# Recognition of an EVE domain-containing protein by a nanobody

Target, an EVE domain-containing protein: MTTIDVMTTADNSASSAAHRYWLMKSEPDECSIDDALAASGATVPWTGVRNYQARNFMRDEMRIGDGVLFYHSSCPEPGIAGIAEVASGTRTDPTQFDPQSPYVDPKSSPDKPRWLLLDVKALRKTRLLSLGELREHAELANLKVLQRGNRLSITEVDKVDWDCILNLLA

Starting binder, a nanobody (VHH) of 118 residues: EVQLQASGGGLVQPGGSLRLSCAASGIVSIIKWTSWYRQAPGKQREVVATITSAGRIKYQDSVEGRFTISRDMAKNTVYLQMNSLKPEDTAVYFCNAKNPYMPGFDYWGQGTQVTVSS

Here is the predicted structure of the unmutated complex.
Amino acid sequence: MTTIDVMTTADNSASSAAHRYWLMKSEPDECSIDDALAASGATVPWTGVRNYQARNFMRDEMRIGDGVLFYHSSCPEPGIAGIAEVASGTRTDPTQFDPQSPYVDPKSSPDKPRWLLLDVKALRKTRLLSLGELREHAELANLKVLQRGNRLSITEVDKVDWDCILNLLA
Amino acid sequence: EVQLQASGGGLVQPGGSLRLSCAASGIVSIIKWTSWYRQAPGKQREVVATITSAGRIKYQDSVEGRFTISRDMAKNTVYLQMNSLKPEDTAVYFCNAKNPYMPGFDYWGQGTQVTVSS
């Protein structure tokens, strides 16, 4: 156990202390942590977000270098399957205009696009920290993914929960 | 690489039915989107239906309710069941396999002719 590192002038304002943490849901049959790691530069465009609150998180609050829990959802064993990071700012999600895509939105137009994406870089695959196991940790009771009725595909994870989860994955 | 074998085309009368098959071989585990396209004489190729590896489905408006896309995971085959066929459905039909996360993973099968005439 090391002593607490005190950084007077370079504390939260100078480094990763300004970064935030997120949990982002992906259906593994669509894009798993393994698919993301196999992509060019281990980086995937996070397409198909069609909820305004989740889009607004990407547009207004997520920043390059923010930590990401890569969460497998809508599958037999849902849970955290990897660690990733935000790798770009936002841009237009082209799937909203692509008739081949299941995410096409005929109400969106190129001059006023409704949907955005950002890039997510997969850093590592972890053991599965399943939804069931997450629920057994009382210290994670405020984790948004555990709240009944929460359907958001992107939720914020506070630093205390992030650190707790990283320790469980170690 | 992926090879796609499309089959099942033919001549039918209006109101008839056909089932197209698109059998995939090679590196099939990383296919994310499988689509049927069609191209009528003098027209641009257009997407008719898409099914994703997650099971999401999208149809062109003109075929929704008449055509059904489905898959057999064990056979790596995607089907297009075409019911209530109309003369305007006459075209060469192509299957396409794509992974939108891997540039260059975009493969086409040979076309199969569908002709709807009395």
């Amino acid at each position: 156990m090391t002593t607490i590192d005190v950084m007077t002038t370079a504390d939260n304002s100078a480094s990763s202390a300004a970064h935030r943490y997120w949990l982002m849901k992906s259906e593994p049959d669509e894009c798993s942590i393994d698919d993301a790691l196999a992509a060019s530069g281990a980086t995937v465009p996070w397409t198909g977000v069609r909820n305004y609150q989740a889009r607004n998180f990407m547009r207004d609050e997520m920043r390059i270098g923010d930590g990401v829990l890569f969460y497998h959802s809508s599958c037999p064993e849902p849970g955290i399957a990897g660690i990733a990071e935000v790798a770009s700012g936002t841009r237009t999600d082209p799937t909203q205009f692509d008739p081949q895509s299941p995410y096409v939105d005929p109400k969106s137009s190129p001059d006023k696009p409704r949907w955005l994406l950002l890039d997510v870089k997969a850093l590592r695959k972890t053991r599965l920290l399943s939804l069931g196991e997450l629920r057994e940790h009382a210290e994670l009771a405020n984790l948004k993914v555990l709240q009944r009725g929460n359907r958001l595909s992107i939720t914020e994870v506070d630093k205390v929960d992030w650190d707790c989860i990283l320790n469980l994955l170690a | 690489e992926v090879q796609l074998q499309a089959s099942g085309g033919g001549l039918v009368q209006p109101g008839g039915s056909l089932r197209l098959s698109c059998a995939a071989s090679g590196i099939v585990s990383i296919i994310k989107w499988t689509s049927w396209y069609r191209q009528a004489p003098g027209k641009q190729r257009e997407v008719v239906a898409t099914i994703t590896s997650a099971g999401r489905i999208k149809y062109q408006d003109s075929v929704e309710g008449r055509f059904t896309i489905s898959r057999d995971m064990a056979k790596n085959t995607v089907y297009l069941q075409m019911n209530s066929l109309k003369p305007e459905d006459t075209a060469v039909y192509f299957c396409n396999a794509k992974n939108p996360y891997m540039p260059g993973f975009d493969y086409w099968g040979q076309g199969t002719q569908v002709t709807v005439s009395s």

The site lies mostly in the target's loops. One stretch is acidic, with Glu27, Asp29 and Glu30 followed by the helical Asp35, and it meets binder Lys32, Ser53, Ala54 and Arg56. Another runs from target Asp98 to Val104 and presents Gln100 to the nanobody's framework and all three of its binding loops (CDRs). Target Cys31 and the strand residues Val44 and Pro45 offer a nonpolar surface to binder Tyr101.

Every structure here is modelled and every outcome is a prediction drawn from such a model, with nothing measured. Numbering is sequential along each chain and follows no antibody scheme. Each variant is made from, and compared with, the incumbent, the best design so far.

## 1. W33F

With W33F in CDR1, predicted affinity falls sharply. Binder Trp33 lies against target Gln100, Ser101 and Pro102. Phenylalanine is also aromatic but smaller, and may cover too little of this loop. The variant cannot be placed reliably, so its own contacts are unknown.

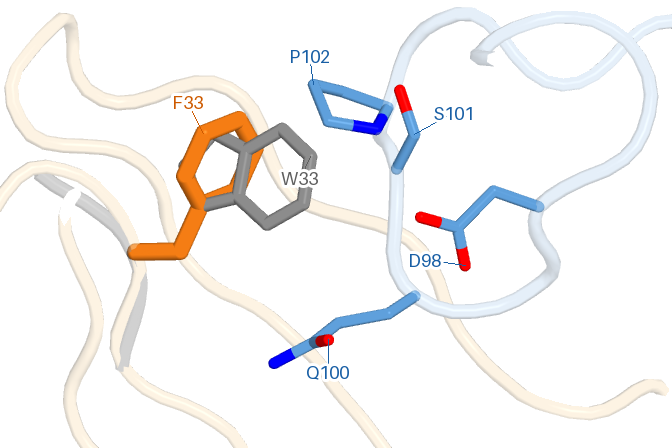
W33F laid onto the incumbent's pose beside target Gln100, Ser101 and Pro102, with the old side chain gray, the new one orange and target residues blue. Only one of the repeated predictions is pictured each time, with dashes for its possible hydrogen bonds; only those that persist from model to model count as bonds in the text.

## 2. K32R and K98G

Pairing K32R in CDR1 with K98G in CDR3 is computed to be highly unfavorable, and no dependable complex emerges. Binder Lys32 forms a salt bridge with target Asp35 and rests on Glu30, hydrogen-bonding to its backbone, whereas binder Lys98 only grazes target Gln100. Arginine's broader tip may fit poorly, or glycine may loosen CDR3, but the two effects cannot be separated.

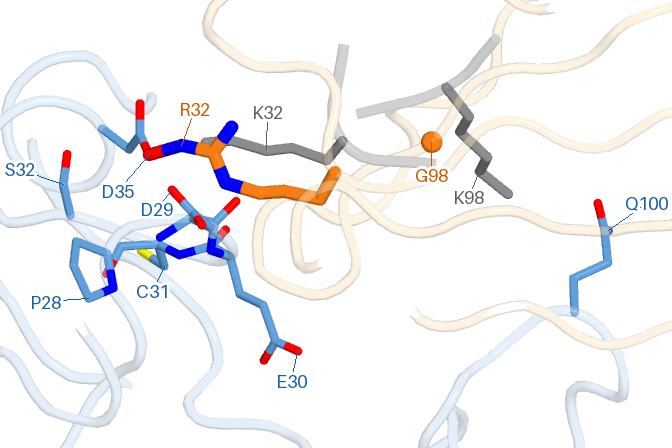
K32R and K98G with target Asp29, Glu30, Asp35 and Gln100.

## 3. K32Y

K32Y makes the modelled interaction much weaker and leaves the binding geometry uncertain. A neutral ring cannot replace the salt bridge to target Asp35, which suggests that lysine's charge or slender shape matters beside this acidic stretch.

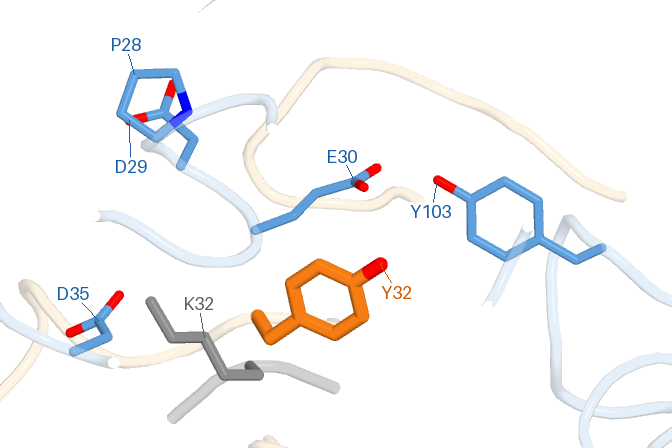
K32Y with target Asp29, Glu30 and Asp35.

## 4. K32L and N96T

When K32L is combined with N96T in CDR3, predicted affinity falls steeply, and the binder finds no convincing placement. Leucine lacks the charge to pair with target Asp35, and threonine may miss the hydrogen bond that binder Asn96 makes to target Gln100. Either mutation, or both, could be responsible.

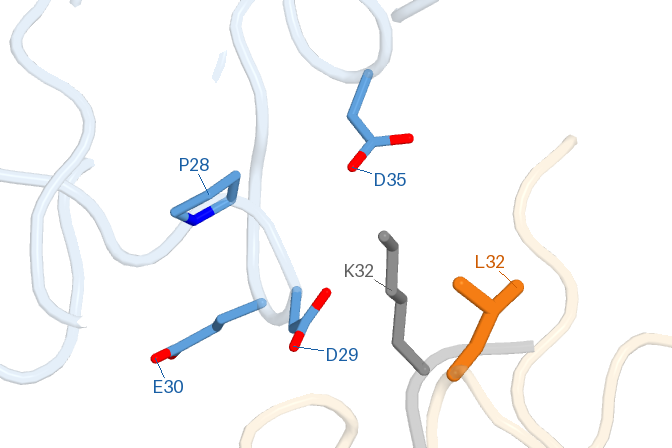
K32L laid onto the incumbent's pose, with target Asp29, Glu30 and Asp35.

## 5. Y101F

The CDR3 mutation Y101F gives a far weaker modelled interaction. Binder Tyr101 sits against target Cys31, Val44 and Pro45, and phenylalanine removes only its hydroxyl. That packing does not explain so large a loss, and the variant yields no trustworthy structure to consult.

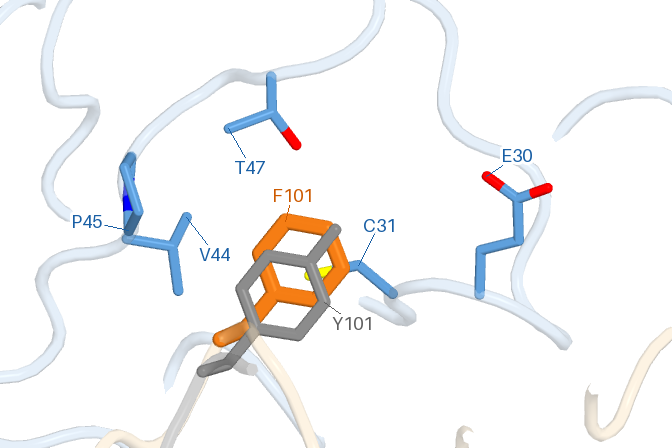
Y101F with target Cys31, Val44, Pro45 and Thr47.

## 6. R56K and D106N

With R56K in CDR2 and D106N in CDR3, predicted affinity rises greatly, and this variant becomes the incumbent. Binder Lys56 keeps arginine's salt bridges to target Glu27 and Glu30 and its contact with Pro102, while packing against target Tyr103 gives way to a hydrogen bond.

Binder position 106 has no persistent target contact before or after, though removing a negative charge could ease the approach to an acidic site. Neither mutation can be credited alone.

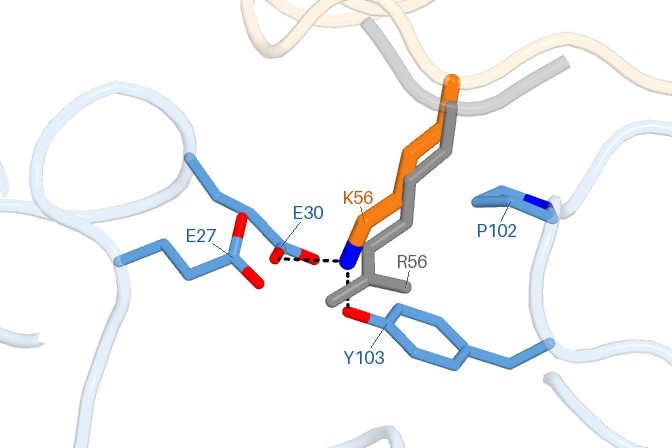
R56K with target Glu27, Glu30, Pro102 and Tyr103.

## 7. S53R and Y101R

Introducing S53R in CDR2 together with Y101R is computed to be strongly unfavorable. Binder Arg53 loses serine's hydrogen bond to the backbone of target Asp29 and finds no lasting partner. Binder Arg101 hydrogen-bonds to target Ser26 and Thr47 and touches Glu30 and Cys31, but leaves Val44 and Pro45.

The nanobody also shifts: its Ser35 and Tyr37 lose their hydrogen bonds to target Gln100, and its Trp33 parts from target Ser101. The new bonds apparently cannot repay the disruption elsewhere.

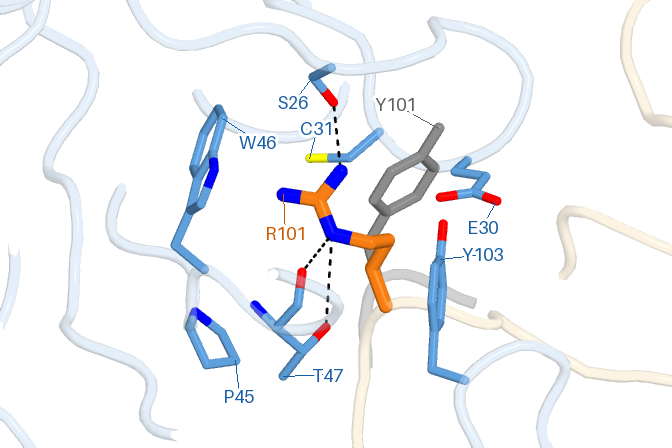
Y101R, with the incumbent laid onto the new pose, beside target Ser26, Glu30, Cys31 and Thr47.

## 8. K56P

Predicted affinity falls heavily with K56P, and the complex is no longer well defined. Proline cannot reproduce the salt bridges from binder Lys56 to target Glu27 and Glu30, or the hydrogen bond to Tyr103. Its ring may also distort the CDR2 backbone.

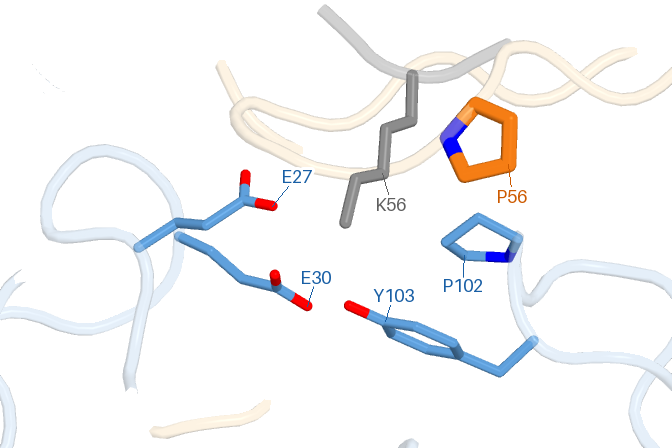
K56P laid onto the incumbent's pose, with target Glu27, Glu30, Pro102 and Tyr103.

## 9. W33Q

The modelled interaction gets much weaker with W33Q. The nanobody sits differently, and its Gln33 holds none of tryptophan's contacts with target Gln100, Ser101 and Pro102. Taken with W33F, this suggests that the loop needs the broad indole surface, which neither a smaller ring nor a flexible amide supplies.

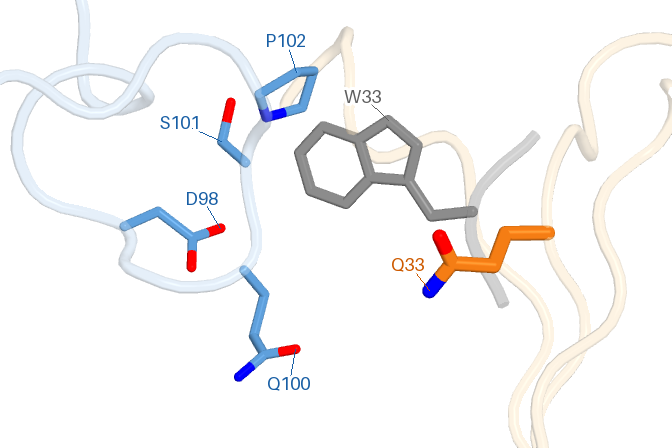
W33Q with target Gln100, Ser101 and Pro102.

## 10. Y101I

Y101I brings a large fall in predicted affinity, with no credible binding arrangement. Isoleucine is nonpolar, like the surface of target Cys31, Val44 and Pro45 that tyrosine covers, but it is short and branched. Hydrophobicity alone seems insufficient here.

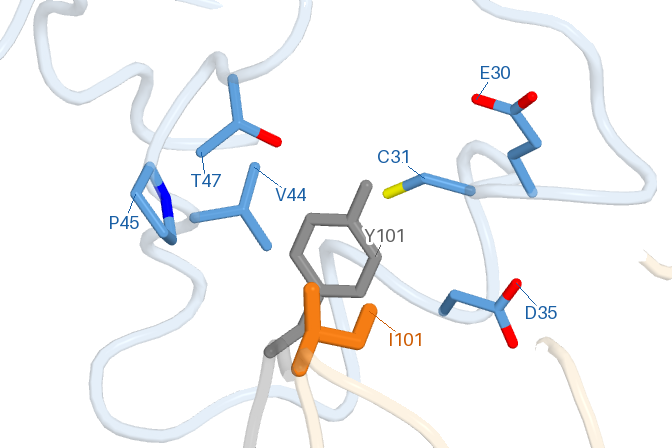
Y101I with target Cys31, Val44, Pro45 and Thr47.

## 11. N96Q

N96Q is computed to be unfavorable. Both the old and the new amide hydrogen-bond to target Gln100, so the contacts do not account for the difference. Glutamine's extra methylene may make the same bond more costly to form.

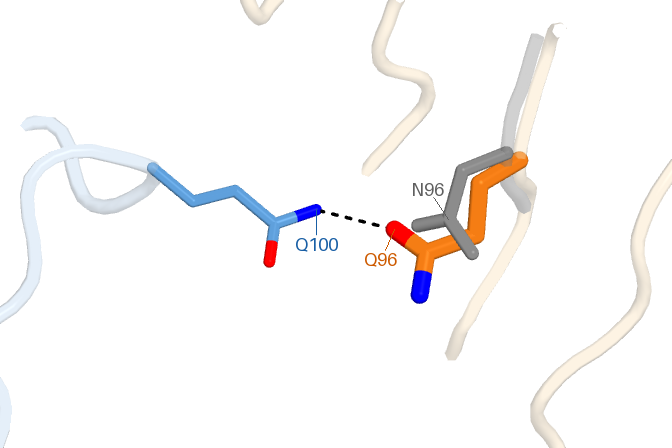
N96Q with target Gln100.

## 12. S53K

Predicted affinity increases with S53K, which joins R56K and D106N in the incumbent. Binder Lys53 trades serine's hydrogen bond to the backbone of target Asp29 for packing against that residue, and binder Lys32 now bonds to that backbone instead.

Added positive charge plausibly suits the acidic loop, although no new salt bridge appears. Arginine made no stable contact from this position, but it came with Y101R, so the comparison is not a clean one.

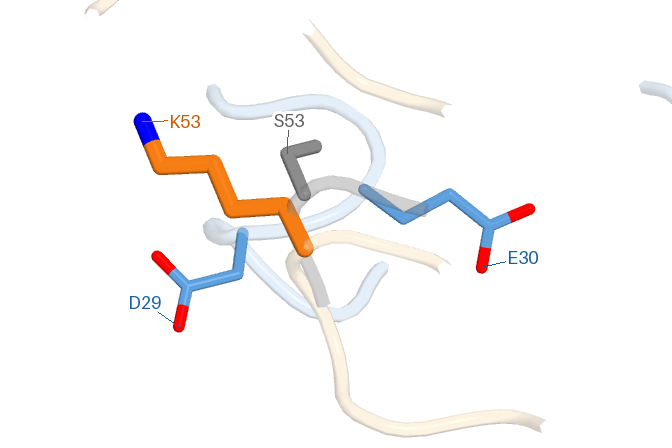
S53K with target Asp29 and Glu30.

## 13. S35E and T50P

Together, S35E in CDR1 and T50P in CDR2 leave the modelled interaction far weaker and the binder's placement unresolved. Binder Ser35 hydrogen-bonds to target Gln100, and binder Thr50 to that glutamine's backbone. Glutamate adds bulk and charge, while proline cannot donate a hydrogen bond, so either could upset the fit.

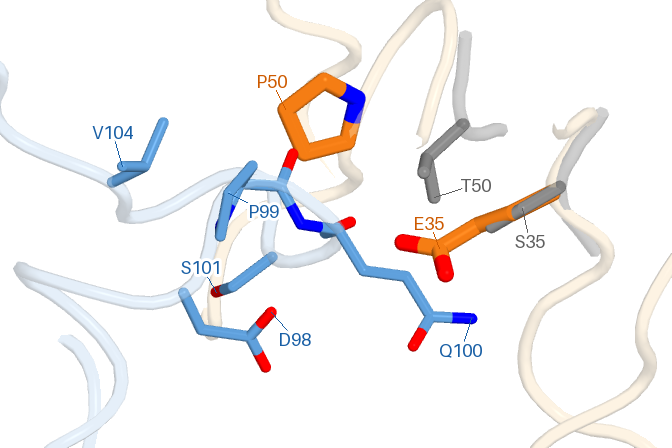
S35E and T50P laid onto the incumbent's pose, with target Pro99, Gln100 and Ser101.

## 14. Y101S

With Y101S, predicted affinity decreases greatly. Binder Ser101 still touches target Val44 but loses Cys31 and Pro45, and a hydrogen bond gained between binder Lys56 and target Tyr103 does not compensate. Since serine offers only a hydroxyl and phenylalanine only a ring, the position appears to need both.

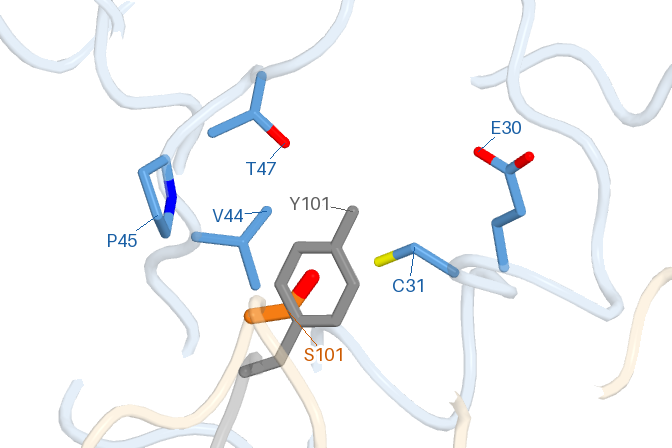
Y101S with target Cys31, Val44, Pro45 and Thr47.

## 15. S35M

S35M is computed to be very unfavorable and gives no reliable bound structure. Methionine removes the hydroxyl that bonds to target Gln100 and probably crowds that residue. A need for a small polar side chain would also fit the earlier variant containing S35E.

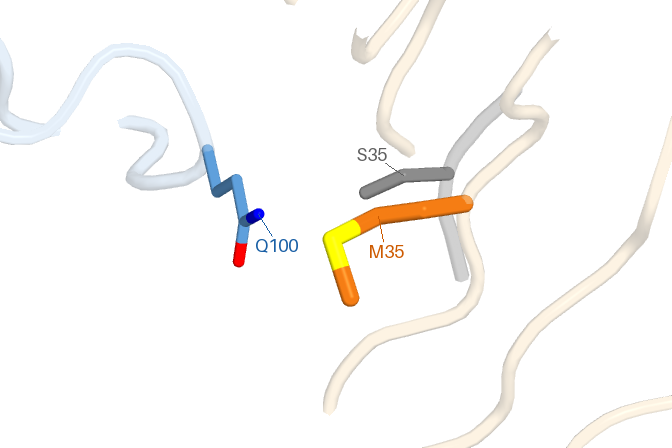
S35M with target Gln100.

## 16. T34M

Predicted affinity is essentially unchanged by T34M in CDR1, and the incumbent keeps its threonine. Neither side chain engages the target consistently. Although flanked by binder Trp33 and Ser35, this position probably points away from the interface.

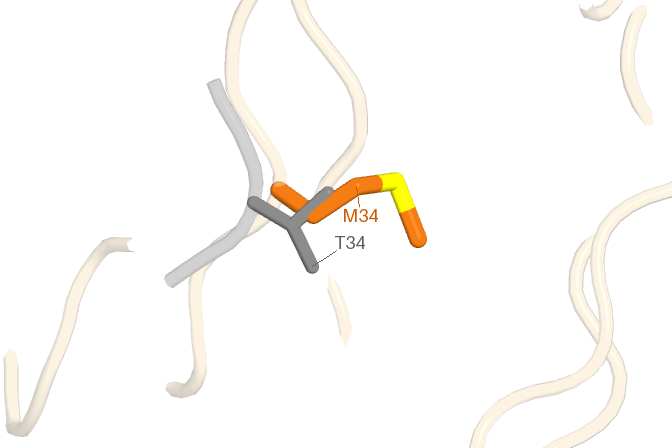
T34M, with no target residue close enough to be drawn.

## 17. I30R

The modelled interaction gets stronger with I30R in CDR1, and the mutation is kept. Neither isoleucine nor arginine makes a sustained target contact, but binder Tyr101 gains a hydrogen bond to target Thr47. The benefit is presumably indirect, through a small loop adjustment or longer-range attraction to the acidic site.

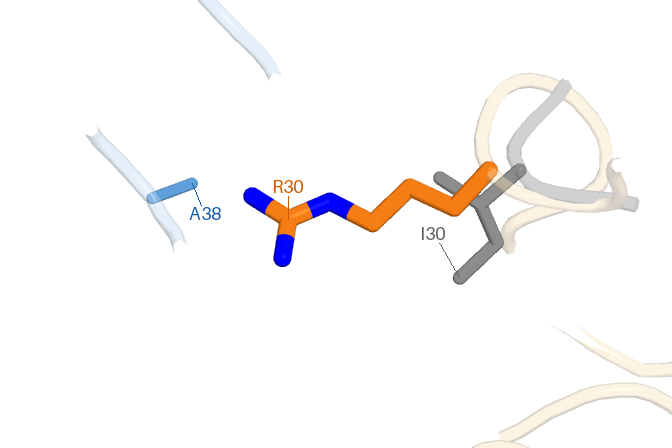
I30R with target Ala38.

## The resulting design

The best design overall carries I30R, S53K, R56K and D106N. Its predicted affinity is far above that of the starting nanobody, and its interface is modelled with confidence.

Final sequence: EVQLQASGGGLVQPGGSLRLSCAASGIVSRIKWTSWYRQAPGKQREVVATITKAGKIKYQDSVEGRFTISRDMAKNTVYLQMNSLKPEDTAVYFCNAKNPYMPGFNYWGQGTQVTVSS

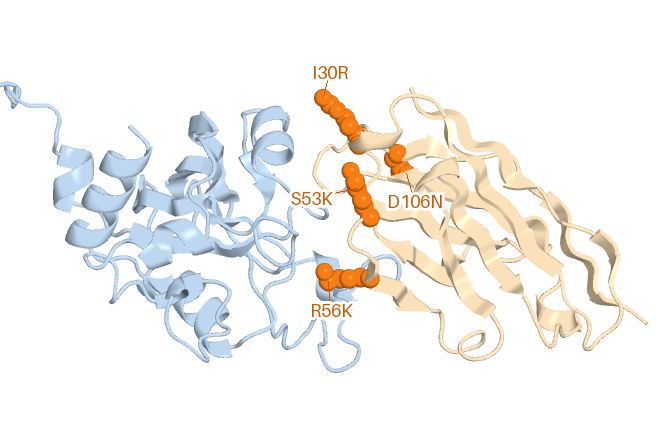
The whole final complex, with the target pale blue, the binder pale orange and the side chains that differ from the start as orange spheres.

## What this target wants from a binder

Around target Gln100, the predictions favor a close-fitting set of hydrogen-bonding side chains: binder Ser35, Tyr37, Thr50 and Asn96. The broad ring of binder Trp33 covers the same loop, with further packing from the binder's Val47, Thr52 and Lys58.

Along the acidic stretch they favor lysines. Binder Lys32 pairs with target Asp35, binder Lys56 with target Glu27 and Glu30, and binder Lys53 rests on target Asp29. Every improved variant also makes the binder's net charge more positive, so arginine at binder position 30 and possibly a neutral residue at 106 help without direct contact.

At binder position 101 they favor tyrosine over every replacement tried. In the final model it lies against target Glu30, Cys31, Val44 and Pro45 and hydrogen-bonds to Glu30 and Thr47, consistent with roles for both ring and hydroxyl.

The predictions argue against replacing binder Lys32, Trp33 or Tyr101, lengthening the side chains at binder positions 35 and 96, or putting proline at 56. Even conservative mutations can be costly, and added positive charge appears useful only while the fit around target Gln100 is preserved.